# Nanobody mutants against a Gracilibacillus DUF4440 domain-containing protein

Target sequence: MNENVKAHLQQLEESHLQSEVKSSSKKLAQILANDFQEIGSSGILINKAMCLEGGVDLDEMSLHNYQVEQLAPDVVLATYYVMNHSKERNTLRSSIWKYIDGRWQLSFHQGTITNLSLEEIKKSLVRPIRNVATSEITEIKASR

Starting nanobody, numbered sequentially along the chain: EVQLVESGGGLVQAGGSLRLSCVASGIDISKVNMAWYRQPPGNERDWVATIFLELIRYADSVKGRFTVSRDNAKNTLYLQMNSLEPEDTATYYCWDQIGNIWGQGTLVTVSS

The predicted pose of the binder on its target:
Amino acid sequence: MNENVKAHLQQLEESHLQSEVKSSSKKLAQILANDFQEIGSSGILINKAMCLEGGVDLDEMSLHNYQVEQLAPDVVLATYYVMNHSKERNTLRSSIWKYIDGRWQLSFHQGTITNLSLEEIKKSLVRPIRNVATSEITEIKASR
Amino acid sequence: EVQLVESGGGLVQAGGSLRLSCVASGIDISKVNMAWYRQPPGNERDWVATIFLELIRYADSVKGRFTVSRDNAKNTLYLQMNSLEPEDTATYYCWDQIGNIWGQGTLVTVSS
């Protein structure tokens, strides 16, 4: 996996998790695939239209342990850990990014609430055999 | 702050050629998905060409006639347009996917 692809997708991932309402529903619409689906951490099913109408939470979040696996030339699976500092809860995330119409678009996202710490997740993960470009965690912020 | 400035548009006869430039500041275009779009008069913006790392993609309508490239030292994106047709008449925009930033556009008019 090219490190620049990972860095690009991580930046896009961070943007769709943050306050897109303030910047524009147009920005979020450019990121989400038309068939985008999300399974929220509460078990709610969410589609593109719902994201654009309802906006995103303004919670303070940080993204950690971003890992990517190329499933096809134009399809990437991303997995990562999110700390929600506003709600004091952590989630494990998965996303499928597709290269469609000359840009990366988010096709699927799922969040799952976890009681595991970031350190426990790092110790527990087994690298996929086919993922040769998984990056290391660059920084662990102080946990609360 | 990201800024994109397109230039190089103008009036050209059908069959002619034109080279557009997009000078970027505030981002490193060698590391982000950069694209050209165009907006024909009275129509929506259409994707034209994209360059991201080693990935280069073209809309079917321009394949073989247009070439996207970049000069990383100048942080500049280019669109070489050959064999221009009246249907290529549009305002051409440079786009940065990370910031969702557009330039102000440069008008290309292809006369028959």

All structures and binding effects here are computed predictions, not measurements.

## CDR2 and the neighbouring loops

Carrying F52W and I98V, the nanobody is predicted to be a weaker binder than its parent, the starting design. In the parent, F52 of CDR2 rests against target V5, H8 and W104, while I98 of CDR3 lies along helical target residues H8, Q11 and L12. Tryptophan may crowd the first site, and valine may underfill the second. The mutant cannot be placed reliably, so its contacts are unknown.

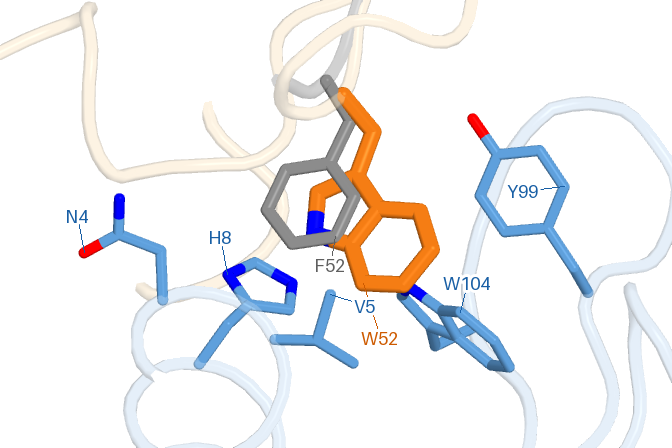
F52W overlaid on the parent's pose near target V5, H8 and W104, with the old side chain gray, the new one orange and target residues blue. These views use one predicted model apiece and draw its polar contacts as dashes; the text goes by what most predictions agree on, which may be fewer bonds.

The predicted effect of T50D, F52N and I98S on affinity is detrimental. The parent's T50 in CDR2 touches target G102 and hydrogen-bonds to its backbone. Aspartate brings a negative charge near target D101, and the other mutations replace hydrophobic side chains with smaller polar ones. Any of these could contribute, and no dependable binding mode emerges.

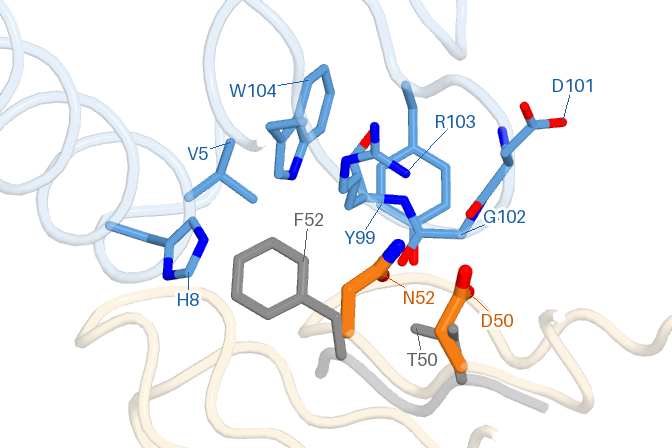
F52N and T50D overlaid on the parent's pose near target H8, D101, G102 and W104.

Following K31Q and T50Q, modelled affinity decreases relative to the parent. K31 in CDR1 originally leans on target N4, and glutamine removes its charge. At binder position 50, glutamine may be too long to reproduce threonine's bond to the target G102 backbone, though the mutant's placement is too uncertain to tell.

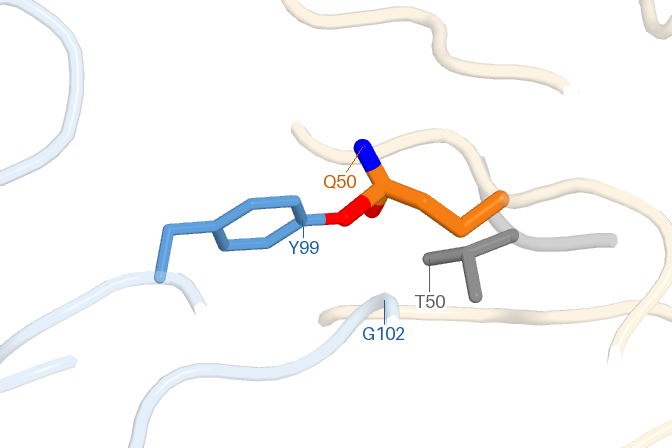
T50Q beside target Y99 and G102.

The binder is altered by F52Y and L55M, and its predicted grip on the target loosens. Tyrosine adds a hydroxyl to the ring that meets target V5, H8 and W104. Methionine replaces a CDR2 leucine that sits against target Y99. With the complex poorly defined, this mutant cannot separate the two effects.

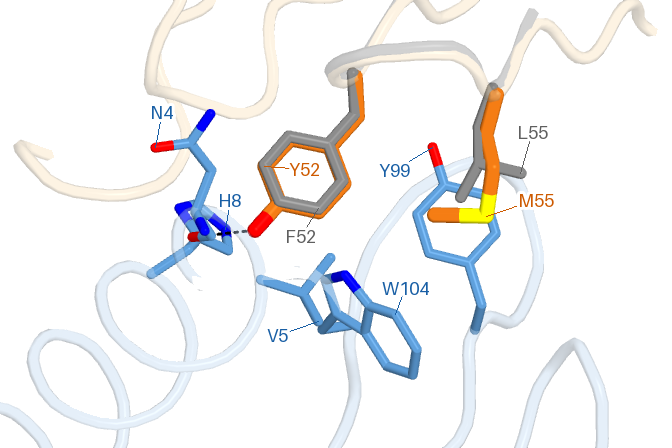
F52Y and L55M near target V5, H8, Y99 and W104.

## CDR3 against the target helix

Prediction places I98Q below the parent. A polar amide replaces the isoleucine covering target H8, Q11 and L12, and no credible pose remains. The patch around target L12 plausibly prefers a nonpolar partner.

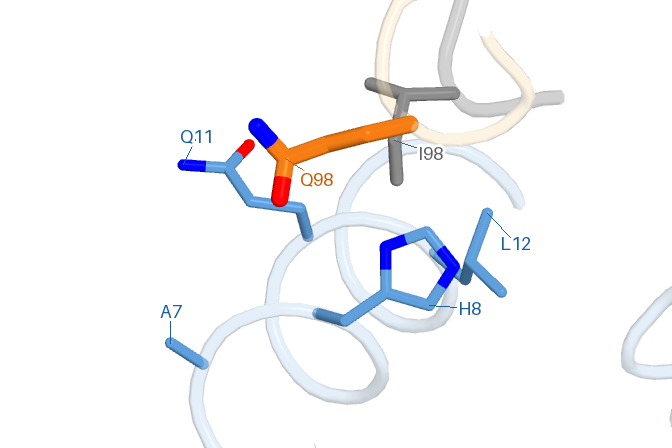
I98Q beside target H8, Q11 and L12.

With I98F, the nanobody is predicted to be a weaker binder than the parent. Phenylalanine is hydrophobic, but its rigid ring may fit the same helical surface less well than isoleucine does. Its actual position is unresolved.

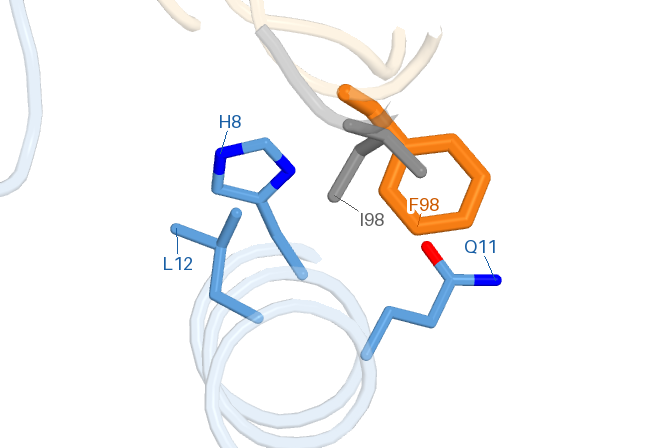
I98F beside target H8, Q11 and L12.

The expected effect of I98L on affinity is unfavorable. Leucine keeps isoleucine's size and hydrophobicity and only moves the branch point, yet the mutant has no trustworthy pose. The parent's contacts with target H8, Q11 and L12 do not explain this sensitivity.

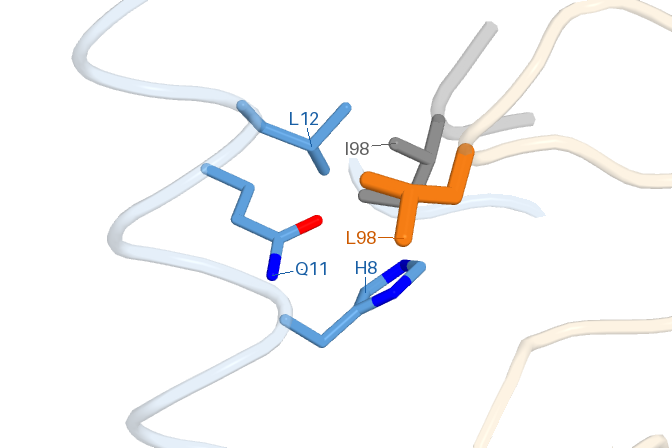
I98L beside target H8, Q11 and L12.

## CDR2 between helix and strands

After T50K, F52H and L53I, computed affinity falls below the parent's. Lysine removes the hydroxyl facing target G102, histidine makes the ring near target W104 smaller and more polar, and isoleucine reshapes the side chain touching target N4 and V5. The binding mode becomes uncertain, and no single mutation can be blamed.

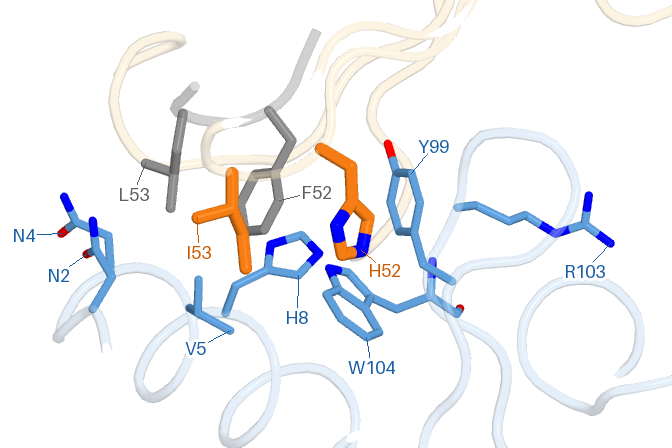
F52H and L53I overlaid on the parent's pose near target N4, V5, H8 and W104.

F52Y is introduced alone, and the modelled grip on the target weakens. The added hydroxyl is enough to leave the complex ill-defined. Together with the earlier mutants, this suggests that the site formed by target V5, H8 and W104 suits phenylalanine's size and nonpolar ring.

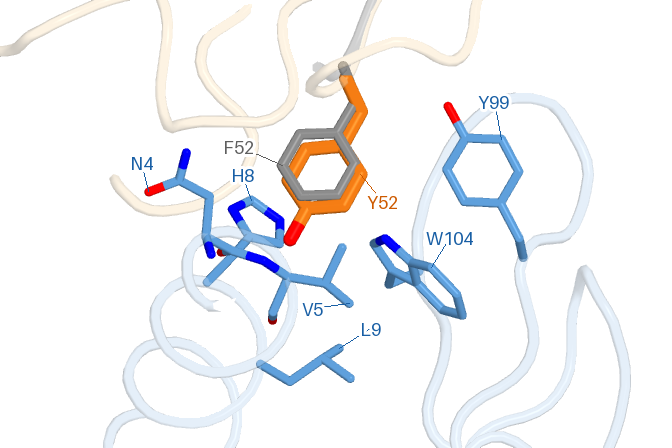
F52Y overlaid on the parent's pose near target V5, H8, L9 and W104.

L55M alone is predicted to rank above the parent. Methionine lies against target Y99, as leucine does, so the partner is unchanged. Its flexible, sulfur-containing chain may fit the aromatic ring better. The loss with F52Y and L55M together therefore probably comes from the tyrosine. The L55M mutant becomes the parent.

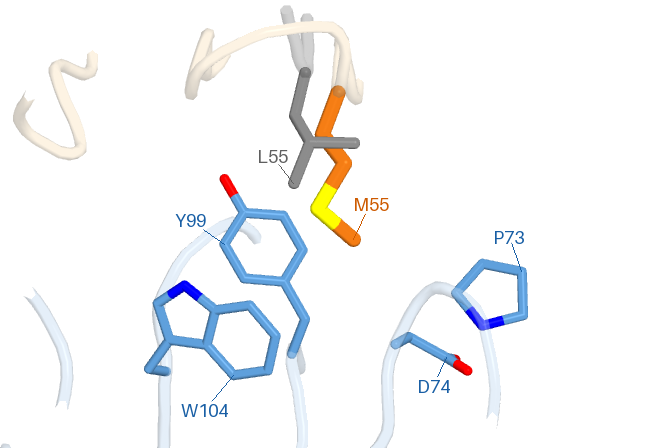
L55M near target P73, D74, Y99 and W104.

## CDR1, CDR3 and their surroundings

Carrying V32T and M34I, the nanobody is expected to be a far stronger binder than the parent. Binder V32 only grazes target H8, and T32 makes no persistent contact. Position 34 has none as either methionine or isoleucine, so direct contacts do not explain the gain. That position usually points into a nanobody's core, and the pair may help set the shape of CDR1. Both mutations are carried forward.

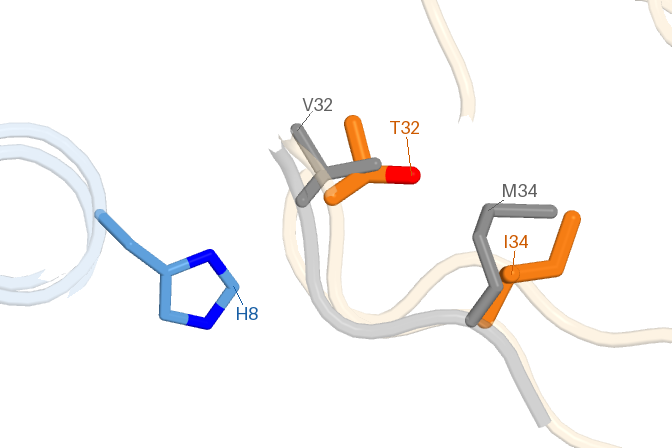
V32T and M34I, shown with target H8.

The predicted effect of Q97E, I98L and N100D, all in CDR3, is beneficial. Like the glutamine it replaces, E97 hydrogen-bonds to target H8 and the target W104 backbone and rests on target L12 and R103. It now also packs against W104, and its negative charge may suit the nearby R103.

Binder L98 keeps the contacts with target H8, Q11 and L12, while D100, like N100, only brushes target K27 and Q30. The gain comes despite the loss of a salt bridge between binder R57 and target D74. No mutation can be credited individually, but I98L, unfavorable alone in the starting design, is accommodated here. This mutant becomes the parent.

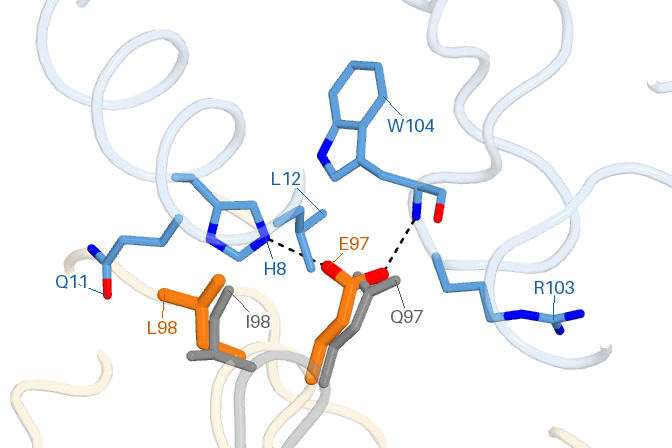
Q97E and I98L near target H8, Q11, L12, R103 and W104.

Following the reversions T32V and M55L, expected affinity decreases. Binder position 32 skims target H8 as either residue. Leucine retains the contacts that M55 makes with target Y99 and W104 in this parent, and adds target P73. Elsewhere, binder K31 settles against target N4, while binder E97 loses its packing against W104. The result agrees with the earlier benefit of methionine, although the two reversions are not separated.

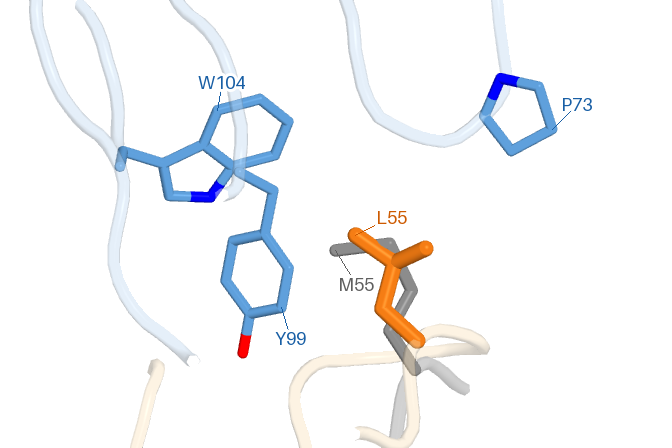
M55L near target P73, Y99 and W104.

## The rim and centre of the interface

The binder is altered by E54G in CDR2, and its predicted grip loosens sharply. E54 lies against target M1, whereas glycine makes no lasting contact. One peripheral contact seems little to account for so large a loss, so glycine may also make the loop bearing F52 and M55 too flexible.

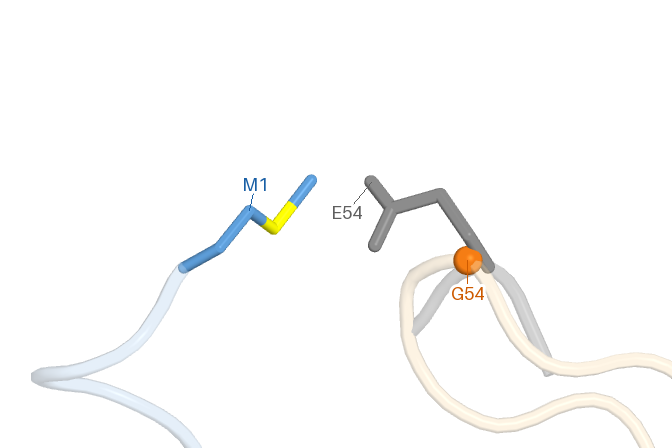
E54G beside target M1.

Prediction puts N33E with F52I far below the parent. N33 of CDR1 sits against target Y99 and hydrogen-bonds to both it and the target G102 backbone. Glutamate is longer and cannot donate hydrogen bonds as the amide does, while isoleucine removes the ring facing target V5, H8 and W104. Either could matter, and no reliable complex is obtained.

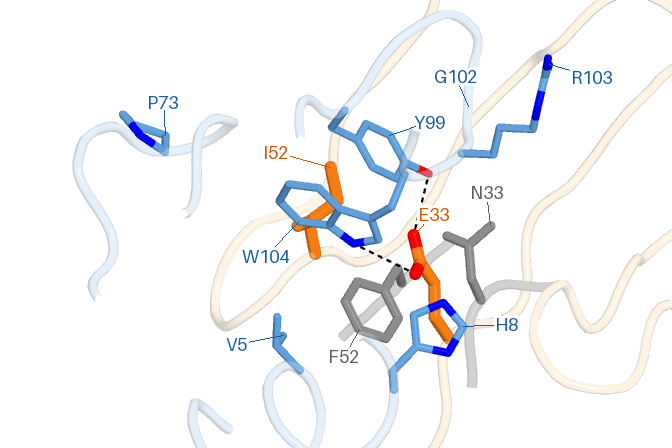
N33E and F52I near target H8, Y99, G102 and W104.

With I51Y and E97M, the nanobody is predicted to bind far more weakly than the parent. Methionine lacks the polar tip of E97, the residue that hydrogen-bonds to target H8 and W104. Binder I51 has no sustained target contact, so a bulky tyrosine there may instead disturb the support of CDR2. The mutant's placement is too doubtful to distinguish these explanations.

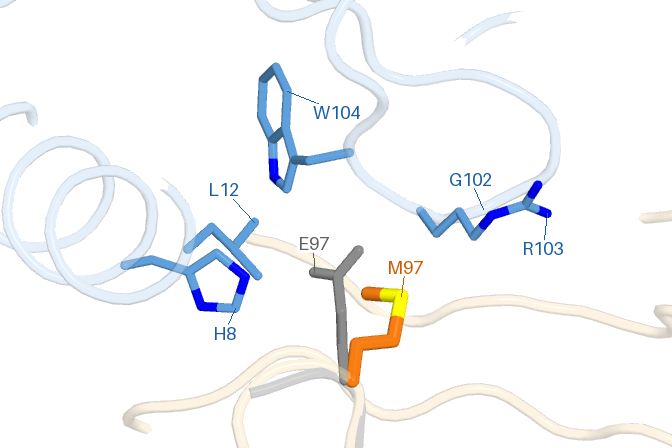
E97M overlaid on the parent's pose near target H8, L12, R103 and W104.

The computed effect of K31Q and I51L on affinity is strongly detrimental, and the pose is again undetermined. In this parent, K31 only grazes target N4 and H8, and I51 makes no regular contact, so the contacts do not explain the loss. Both mutants containing K31Q fare worse, as do both that replace I51, but neither position is tested alone.

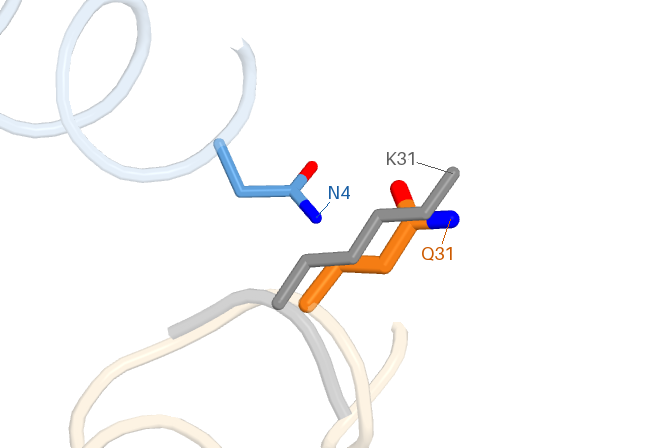
K31Q overlaid on the parent's pose beside target N4.

After E97L, L98S and D100Y, predicted affinity drops steeply. Leucine removes the hydrogen-bonding group at binder position 97, serine gives up hydrophobic cover of target L12, and tyrosine puts a large neutral ring near target K27 and Q30. No convincing pose remains. Loss of the central CDR3 contacts is a plausible cause, though it is not isolated.

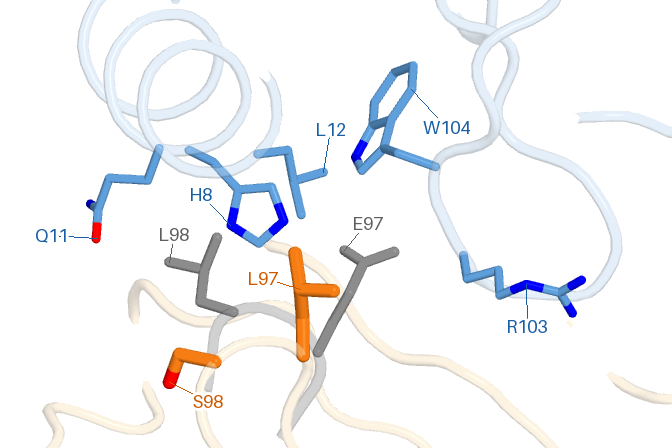
E97L and L98S overlaid on the parent's pose near target H8, Q11, L12, R103 and W104.

## The interface as a whole

The best design carries V32T, M34I, L55M, Q97E, I98L and N100D. It is predicted to bind far better than the starting nanobody, with a confidently modelled interface.

Final sequence: EVQLVESGGGLVQAGGSLRLSCVASGIDISKTNIAWYRQPPGNERDWVATIFLEMIRYADSVKGRFTVSRDNAKNTLYLQMNSLEPEDTATYYCWDELGDIWGQGTLVTVSS

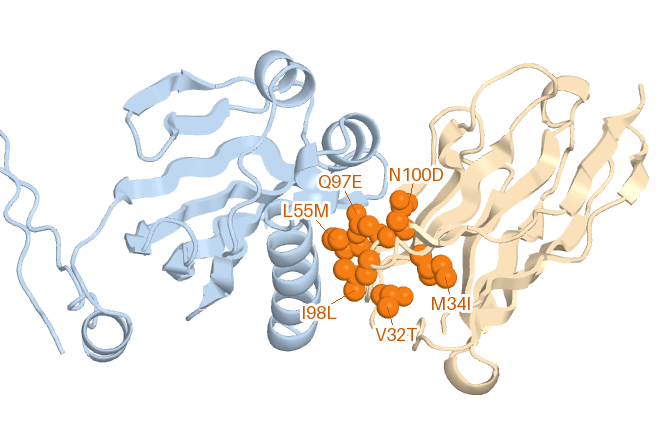
The final complex, with the target pale blue, the binder pale orange and side chains that differ from the start as orange spheres.

The predictions favor a binder that covers the target helix from N4 to L12 together with the strand and loop from Y99 to W104. Nonpolar contacts come from phenylalanine at binder position 52 against target V5, H8 and W104, methionine at 55 against target Y99 and W104, and a branched aliphatic residue at 98 against target L12. Leucine serves at 98 in the final design, although isoleucine is preferred in the starting one.

The favored polar partners are binder N33 and T50 for the target G102 backbone, with N33 also bonding to target Y99. Glutamate or glutamine at binder position 97 bonds to target H8 and the W104 backbone. Binder W47, L53, R57 and W95 complete the modelled surface, and E54 reaches target M1. Binder T32 and I34 are favored as a pair, apparently through an indirect effect.

The predictions argue most directly against tyrosine at binder position 52, glycine at 54, and glutamine or phenylalanine at 98. On weaker evidence from combined mutations, they also disfavor other replacements of F52, longer or charged side chains at 33 and 50, hydrophobic residues at 97, and changes to K31 or I51.